The target is the citrate lyase acyl carrier protein from Pseudomonadota, and the binder is a nanobody, numbered sequentially along its chain. Every structure and outcome here is a prediction, with no measured affinity behind it.

Target sequence: MLIRKESVAGTVESSDVMVYVAPAASGVSLEVNSSVGKQFDAQIRATVHEVLAQLGVTAVALKLEDRGALDCVLRARLKAALLRATDEPVDWGKVL

Starting nanobody: EVQLVESGGGLVQAGGSLRLSCVASGIISDDNTMAWYRQPPGNERDWVATIFGGIPNYADSVKGRFTVSRDNAKNTLYLQMNSLEPEDTATYYCWDHKREIWGQGTLVTVSS

Modelled complex:
């Protein structure tokens, strides 16, 4: 899946995460800003890479503004933003 | 044909500051993603910073020290680099997503 444009999903409200997506020249360019401290940083980053692998995204710029989102919320916001940033048809079997 | 030309590199002591410029020969705008990458001597190219729609995005290693910005009136992308460390020594490249082009790079050397 190619990231062809910018997108955003989510909010900066409590228990949510704002996900910004942009194209990258190569690799995963990830910035994580979390209000719940650095102890969850590794978990957030692992979830991001898992979702990228699931969708077949190898080059992307991501900025996360996390306010304590549950893992399921983070996954939903990531998928929404990534799918909005592609011109490819959505395969709901892979997304769900 | 659009080209990107980086400038502002040089030798600087650790703790110092530099501002890099990337001048585009064509119009740039907020709806285009641009980025800075760097290649340390003998290593692969690393991501430094991205800007899209006025939103900056930074690698952990430079966050709080570097600022990416652009001036669309001057067709120029900037990278303000403060509190430079020897690990910041690299050739810095400007990238334009919409045009799929790179600049030729500008060398930054940070001495300890």

The nanobody lies across the target's strands and an adjoining loop. In CDR1, Thr33 hydrogen bonds to target Glu6. In CDR2, Phe52 and Ile55 rest against target Tyr20, while Pro56, Asn57 and Tyr58 form hydrogen bonds with target Lys63, Leu62 and Glu31, respectively. Trp95 and His97 of CDR3 meet the target loop around Pro23, and framework residues add packing and salt bridges.

What happens with Phe52Met/Ile55Met/Asn57Asp, all in CDR2? The variant ranks far lower than the starting design, and no reliable pose emerges. Flexible methionines replace the shaped side chains beside target Tyr20, and a charge replaces the amide that bonded to the target's Leu62 backbone. Any of these could be responsible.

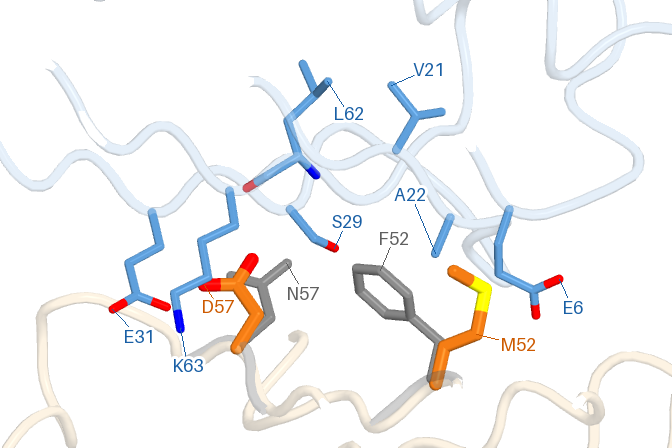
Phe52Met and Asn57Asp are overlaid on the earlier pose near target Val21 and Leu62, with old side chains gray, new ones orange and target residues blue. Dashes in these pictures mark polar contacts in a single prediction; only those that persist from model to model count as bonds in the text.

How does Phe52Trp/Trp95Tyr/His97Val fare? It too ranks far lower, with its placement uncertain. A larger ring may crowd the target surface around Val21, while the CDR3 changes disturb the residues that covered target Pro23.

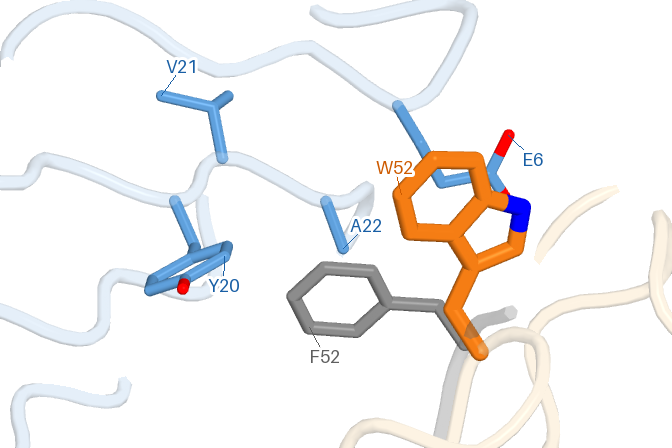
Phe52Trp is overlaid on the earlier pose beside target Glu6, Tyr20, Val21 and Ala22.

What about Thr33Lys/Pro56Trp/Trp95Met? Predicted binding falls sharply, and no trustworthy pose remains. Lysine might seem a natural partner for target Glu6, but it may be too long for a spot where threonine already makes a hydrogen bond. The added bulk at 56 and the lost ring at 95 are also suspects.

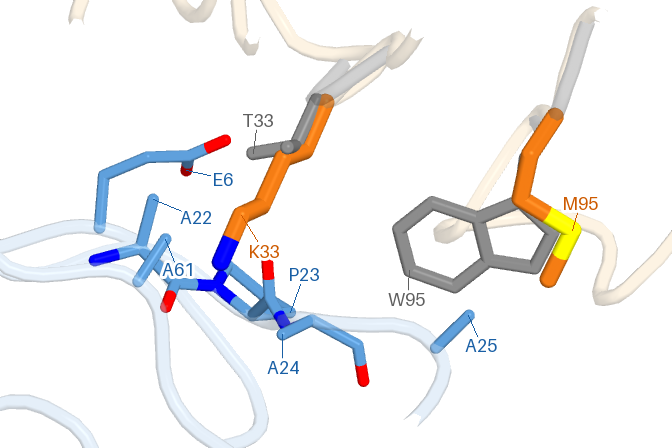
Thr33Lys and Trp95Met are overlaid on the earlier pose near target Glu6 and Pro23 to Ala25.

Where does Asp31Ser/Asn57Leu/Tyr58Phe land? It ranks far higher and becomes the running best. Leu57 trades a hydrogen bond for packing against target Ala61, Leu62 and Lys63, suggesting that this patch welcomes a nonpolar side chain. Phe58 keeps the backbone bond to target Glu31. Ser31 makes no lasting contact, but removing an acid that grazed target Glu6 may ease repulsion. The credit cannot be divided among them.

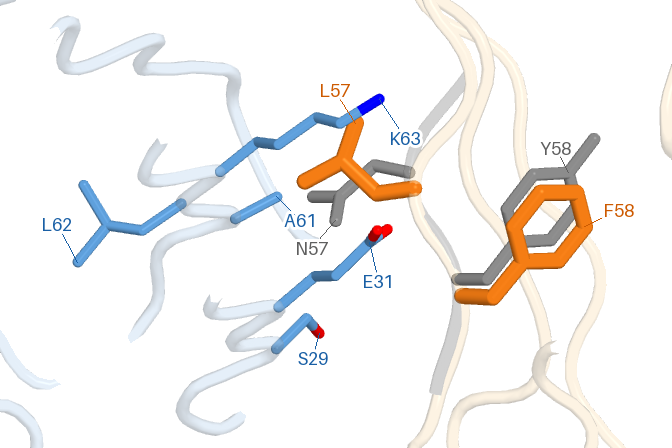
Asn57Leu and Tyr58Phe are shown with target Glu31, Ala61, Leu62 and Lys63.

What follows from Asn32Tyr/Pro56Glu/Trp95Met? The variant ranks lower. In the running best, Asn32 hydrogen bonds to target Glu6 and Trp95 covers target Pro23 to Ala25, and neither replacement holds a steady contact. Binder His97 picks up target Ala24 and Ala25 but loses its bond to the Arg4 backbone. Glu56 preserves the backbone bond to target Lys63.

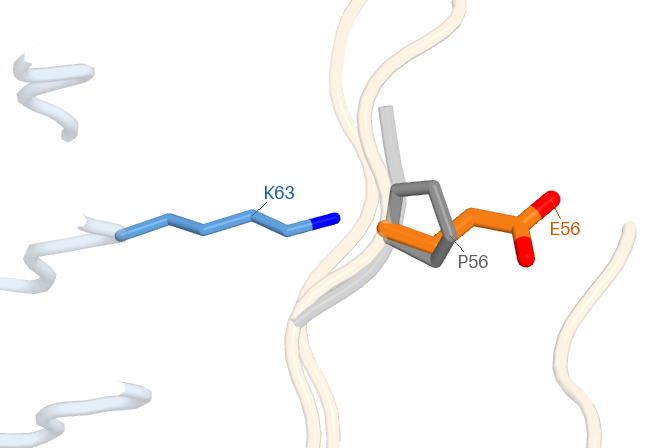
Pro56Glu is shown beside target Lys63.

And if the changes are Asn32Ser/Phe52Met/Pro56Glu? The ranking is essentially unchanged, so the running best stays. Ser32 only brushes target Glu6, while Met52 packs on target Glu6 and Ala22 and touches Val21 instead of Tyr20. Methionine seems an adequate nonpolar substitute here. Glu56 again keeps its backbone bond, without forming a salt bridge to target Lys63.

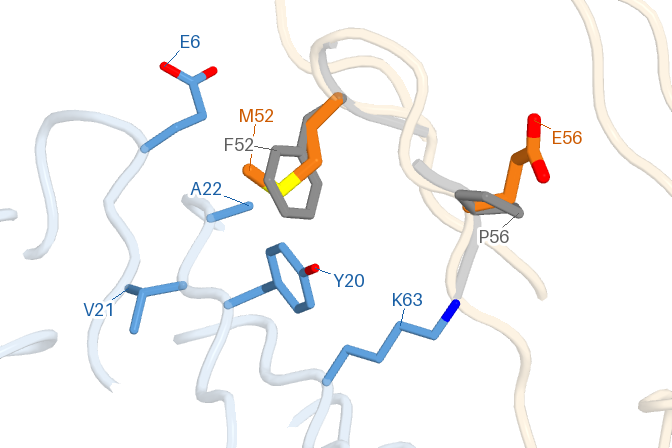
Phe52Met and Pro56Glu are shown with target Glu6, Tyr20 to Ala22 and Lys63.

What does Ser31Asp/Thr33Ser/Phe58Tyr do? It is predicted to diminish binding. Asp31 returns an acid to the edge of target Glu6, and Tyr58 makes the same backbone bond as phenylalanine. Ser33 bonds to Glu6 through its backbone but no longer packs on target Pro23, which hints that threonine's methyl group is useful.

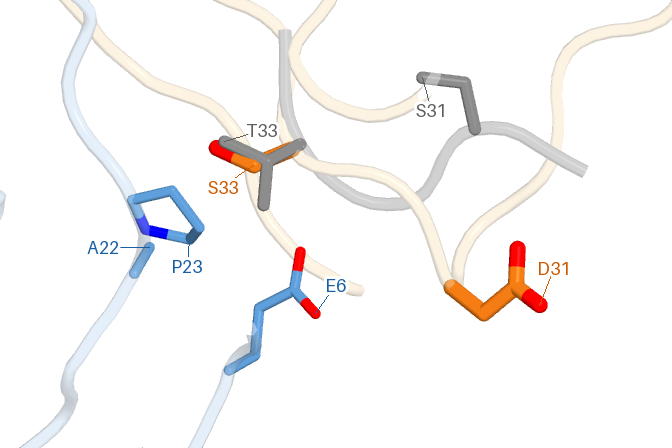
Thr33Ser and Ser31Asp are shown near target Glu6, Ala22 and Pro23.

How about Ile55Leu/Leu57Val/Trp95Ser? This variant ranks far lower and finds no dependable pose. The CDR2 changes are chemically modest, whereas serine cannot span the target loop as tryptophan did. That makes position 95 a plausible, though unproven, cause.

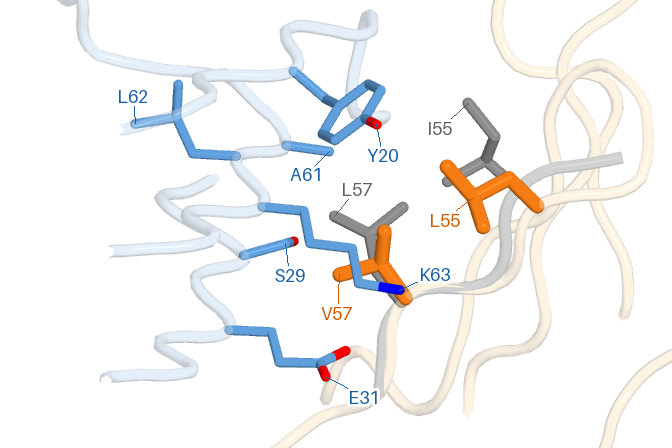
Leu57Val and Ile55Leu are overlaid on the earlier pose near target Tyr20 and Ala61 to Lys63.

What comes of Thr33Trp/Thr50Asn/Leu57Thr? Binding is predicted to diminish greatly, with the docking left uncertain. Tryptophan may not fit between target Glu6 and Pro23. Threonine makes position 57 smaller and more polar, and asparagine offers little nonpolar surface where Thr50 just reached target Ala61.

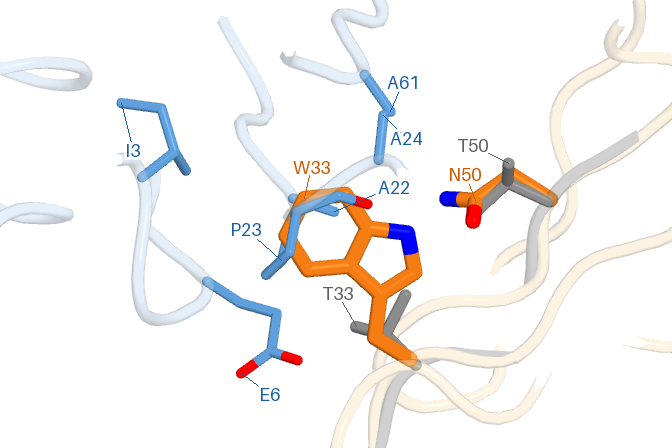
Thr33Trp and Thr50Asn are overlaid on the earlier pose near target Glu6, Pro23 and Ala61.

Where does Asn32Thr/Ile55Tyr/Trp95Tyr leave the design? It ranks far lower. Tyr55 still meets target Tyr20, but Thr32 loses the hydrogen bond to target Glu6, and binder His97 loses its bond to target Arg4. Tyr95 reaches only target Ala25, suggesting that a single ring is too small to cover this loop.

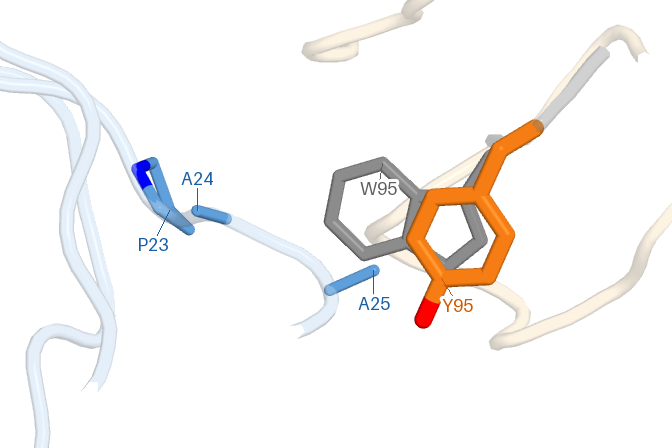
Trp95Tyr is shown against target Pro23, Ala24 and Ala25.

What is the effect of Asn32Tyr/Thr33Ala/Leu57Val? Predicted binding drops steeply. CDR1 is left without side chains that bond to target Glu6, although the Ala33 backbone still does, and its packing on target Pro23 disappears. The shorter Val57 keeps target Lys63 but lets go of Ala61 and Leu62.

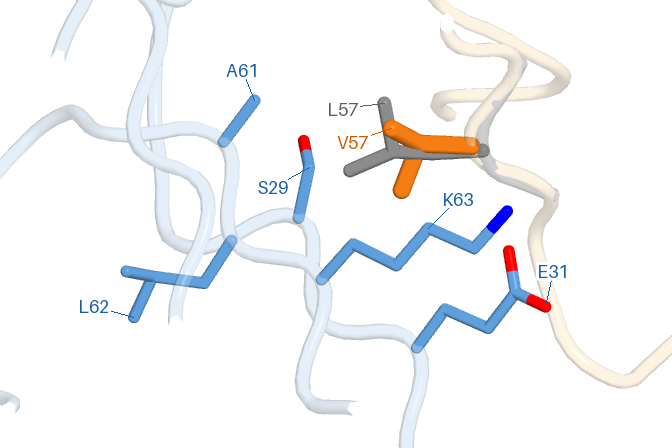
Leu57Val is shown near target Ala61, Leu62 and Lys63.

How does Thr33Asn/Trp95Leu/His97Asp compare? It ranks far below the running best, without a credible pose. Each replaced residue packed on target Pro23, and polar or smaller substitutes probably cover that nonpolar ring poorly.

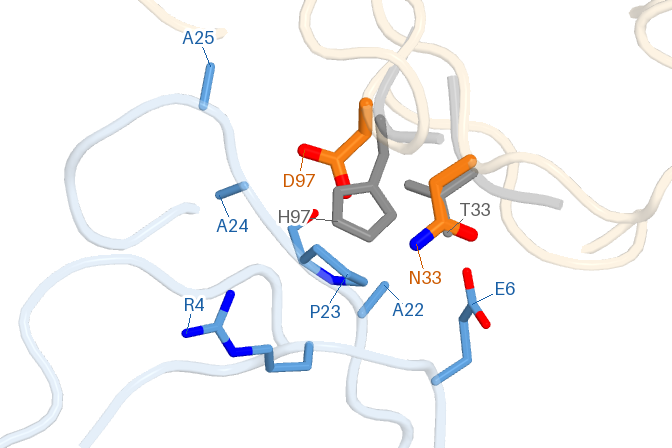
Thr33Asn and His97Asp are overlaid on the earlier pose near target Arg4, Glu6 and Pro23.

And Asn32Phe/Leu57Lys/Phe58His? This is predicted to diminish binding severely, and the pose is unresolved. Phenylalanine's ring cannot replace the hydrogen bond to target Glu6, and Lys57 would bring a positive charge close to target Lys63. The role of His58 is unclear.

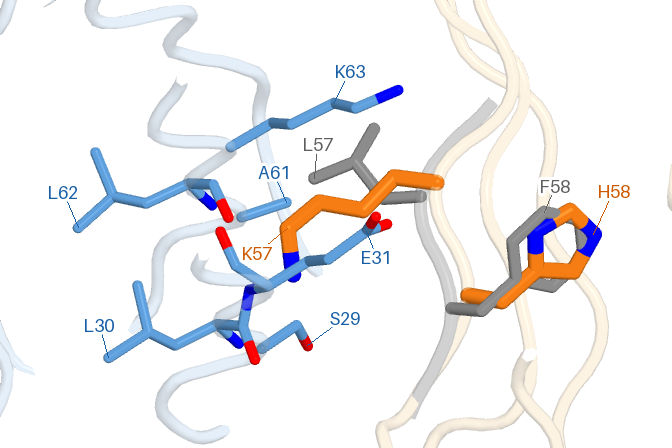
Leu57Lys and Phe58His are overlaid on the earlier pose near target Glu31 and Lys63.

What does Thr50Phe/Pro56Ala/Leu57Val bring? It is predicted to boost binding and becomes the running best. Where threonine hardly reached target Ala61, Phe50 packs against target Ala24, Ser29 and Ala61, apparently filling spare room. Ala56 keeps the backbone bond to target Lys63, and Val57 packs on that residue alone. Binder Phe52 gains target Val21, while His97 loses its bond to target Arg4. Since valine also appeared in variants that ranked far lower, the new ring is the likeliest contributor, though it is not tested alone.

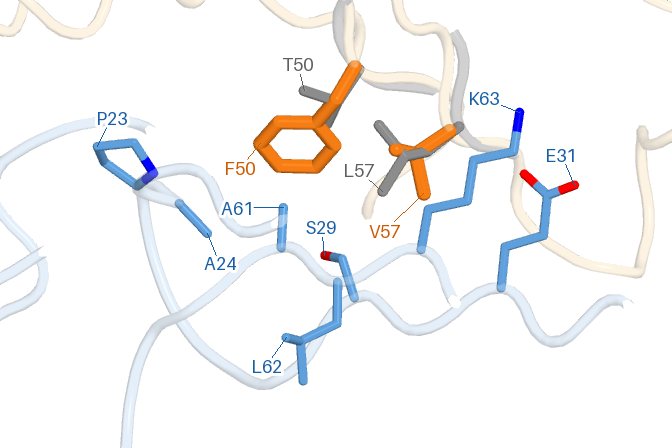
Leu57Val and Thr50Phe are shown with target Ala24, Ser29, Ala61 and Lys63.

What then of Asn32Ser/Phe50Tyr/Phe52Leu? It ranks lower. Tyr50 keeps its packing and bonds to the target's Ala25 backbone, but binder Tyr37 loses its own bond there, so the hydroxyl may merely displace a partner. Leu52 gives up target Tyr20 and Val21, Ser32 loses the bond to target Glu6, and binder Trp95 slips off target Pro23. His97 regains its bond to target Arg4, evidently without making up the difference.

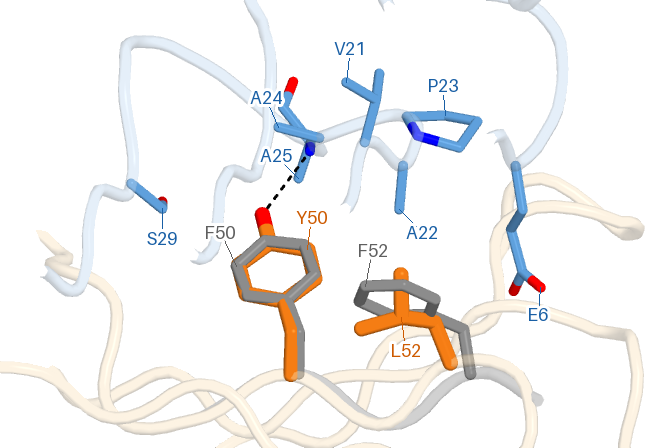
Phe50Tyr and Phe52Leu are shown near target Val21, Ala22, Ala25 and Ser29.

How does Phe52Arg/Ala56Thr/Val57Thr turn out? The variant ranks far lower, and its pose cannot be trusted. Arginine could in principle pair with target Glu6, but it puts a charge on the largely nonpolar patch at Tyr20 to Ala22. Thr57 also adds polarity where valine packed on target Lys63.

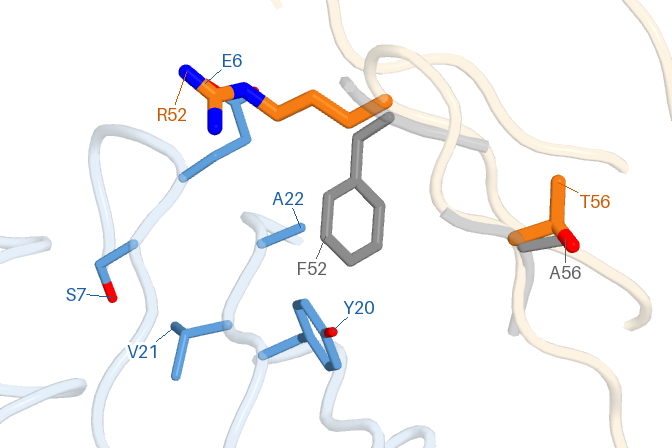
Phe52Arg and Ala56Thr are overlaid on the earlier pose, with target Glu6 and Tyr20 to Ala22 drawn.

The best design overall carries Asp31Ser/Thr50Phe/Pro56Ala/Asn57Val/Tyr58Phe. It ranks far higher than the start, and its interface is predicted with confidence.

Final nanobody: EVQLVESGGGLVQAGGSLRLSCVASGIISDSNTMAWYRQPPGNERDWVAFIFGGIAVFADSVKGRFTVSRDNAKNTLYLQMNSLEPEDTATYYCWDHKREIWGQGTLVTVSS

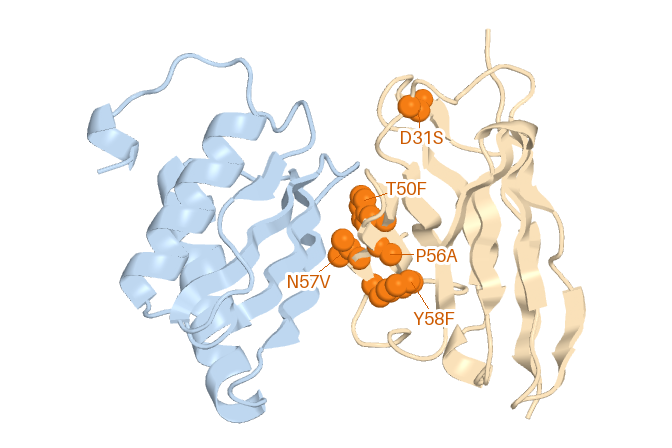
The final complex is shown with the target pale blue, the binder pale orange and the changed side chains as orange spheres.

The predictions favor nonpolar coverage of this target, edged with polar contacts. In the binder, that means phenylalanine at 50 over target Ala24, Ser29 and Ala61, phenylalanine or perhaps methionine at 52, isoleucine at 55 beside target Tyr20, and leucine or valine at 57. Trp95 suits the target's Pro23 to Ala25 loop, and Asn32 and Thr33 suit its Glu6. Positions 56 and 58 bond through their backbones and appear more tolerant. The framework contacts, never varied, persist, including salt bridges from binder Asp60 to target Arg45 and from binder Lys63 to target Glu31.

Although the changes always come in groups, the predictions argue against shrinking Trp95, replacing Thr33, placing large rings at 32, or putting a charge at 52 or a polar side chain at 57.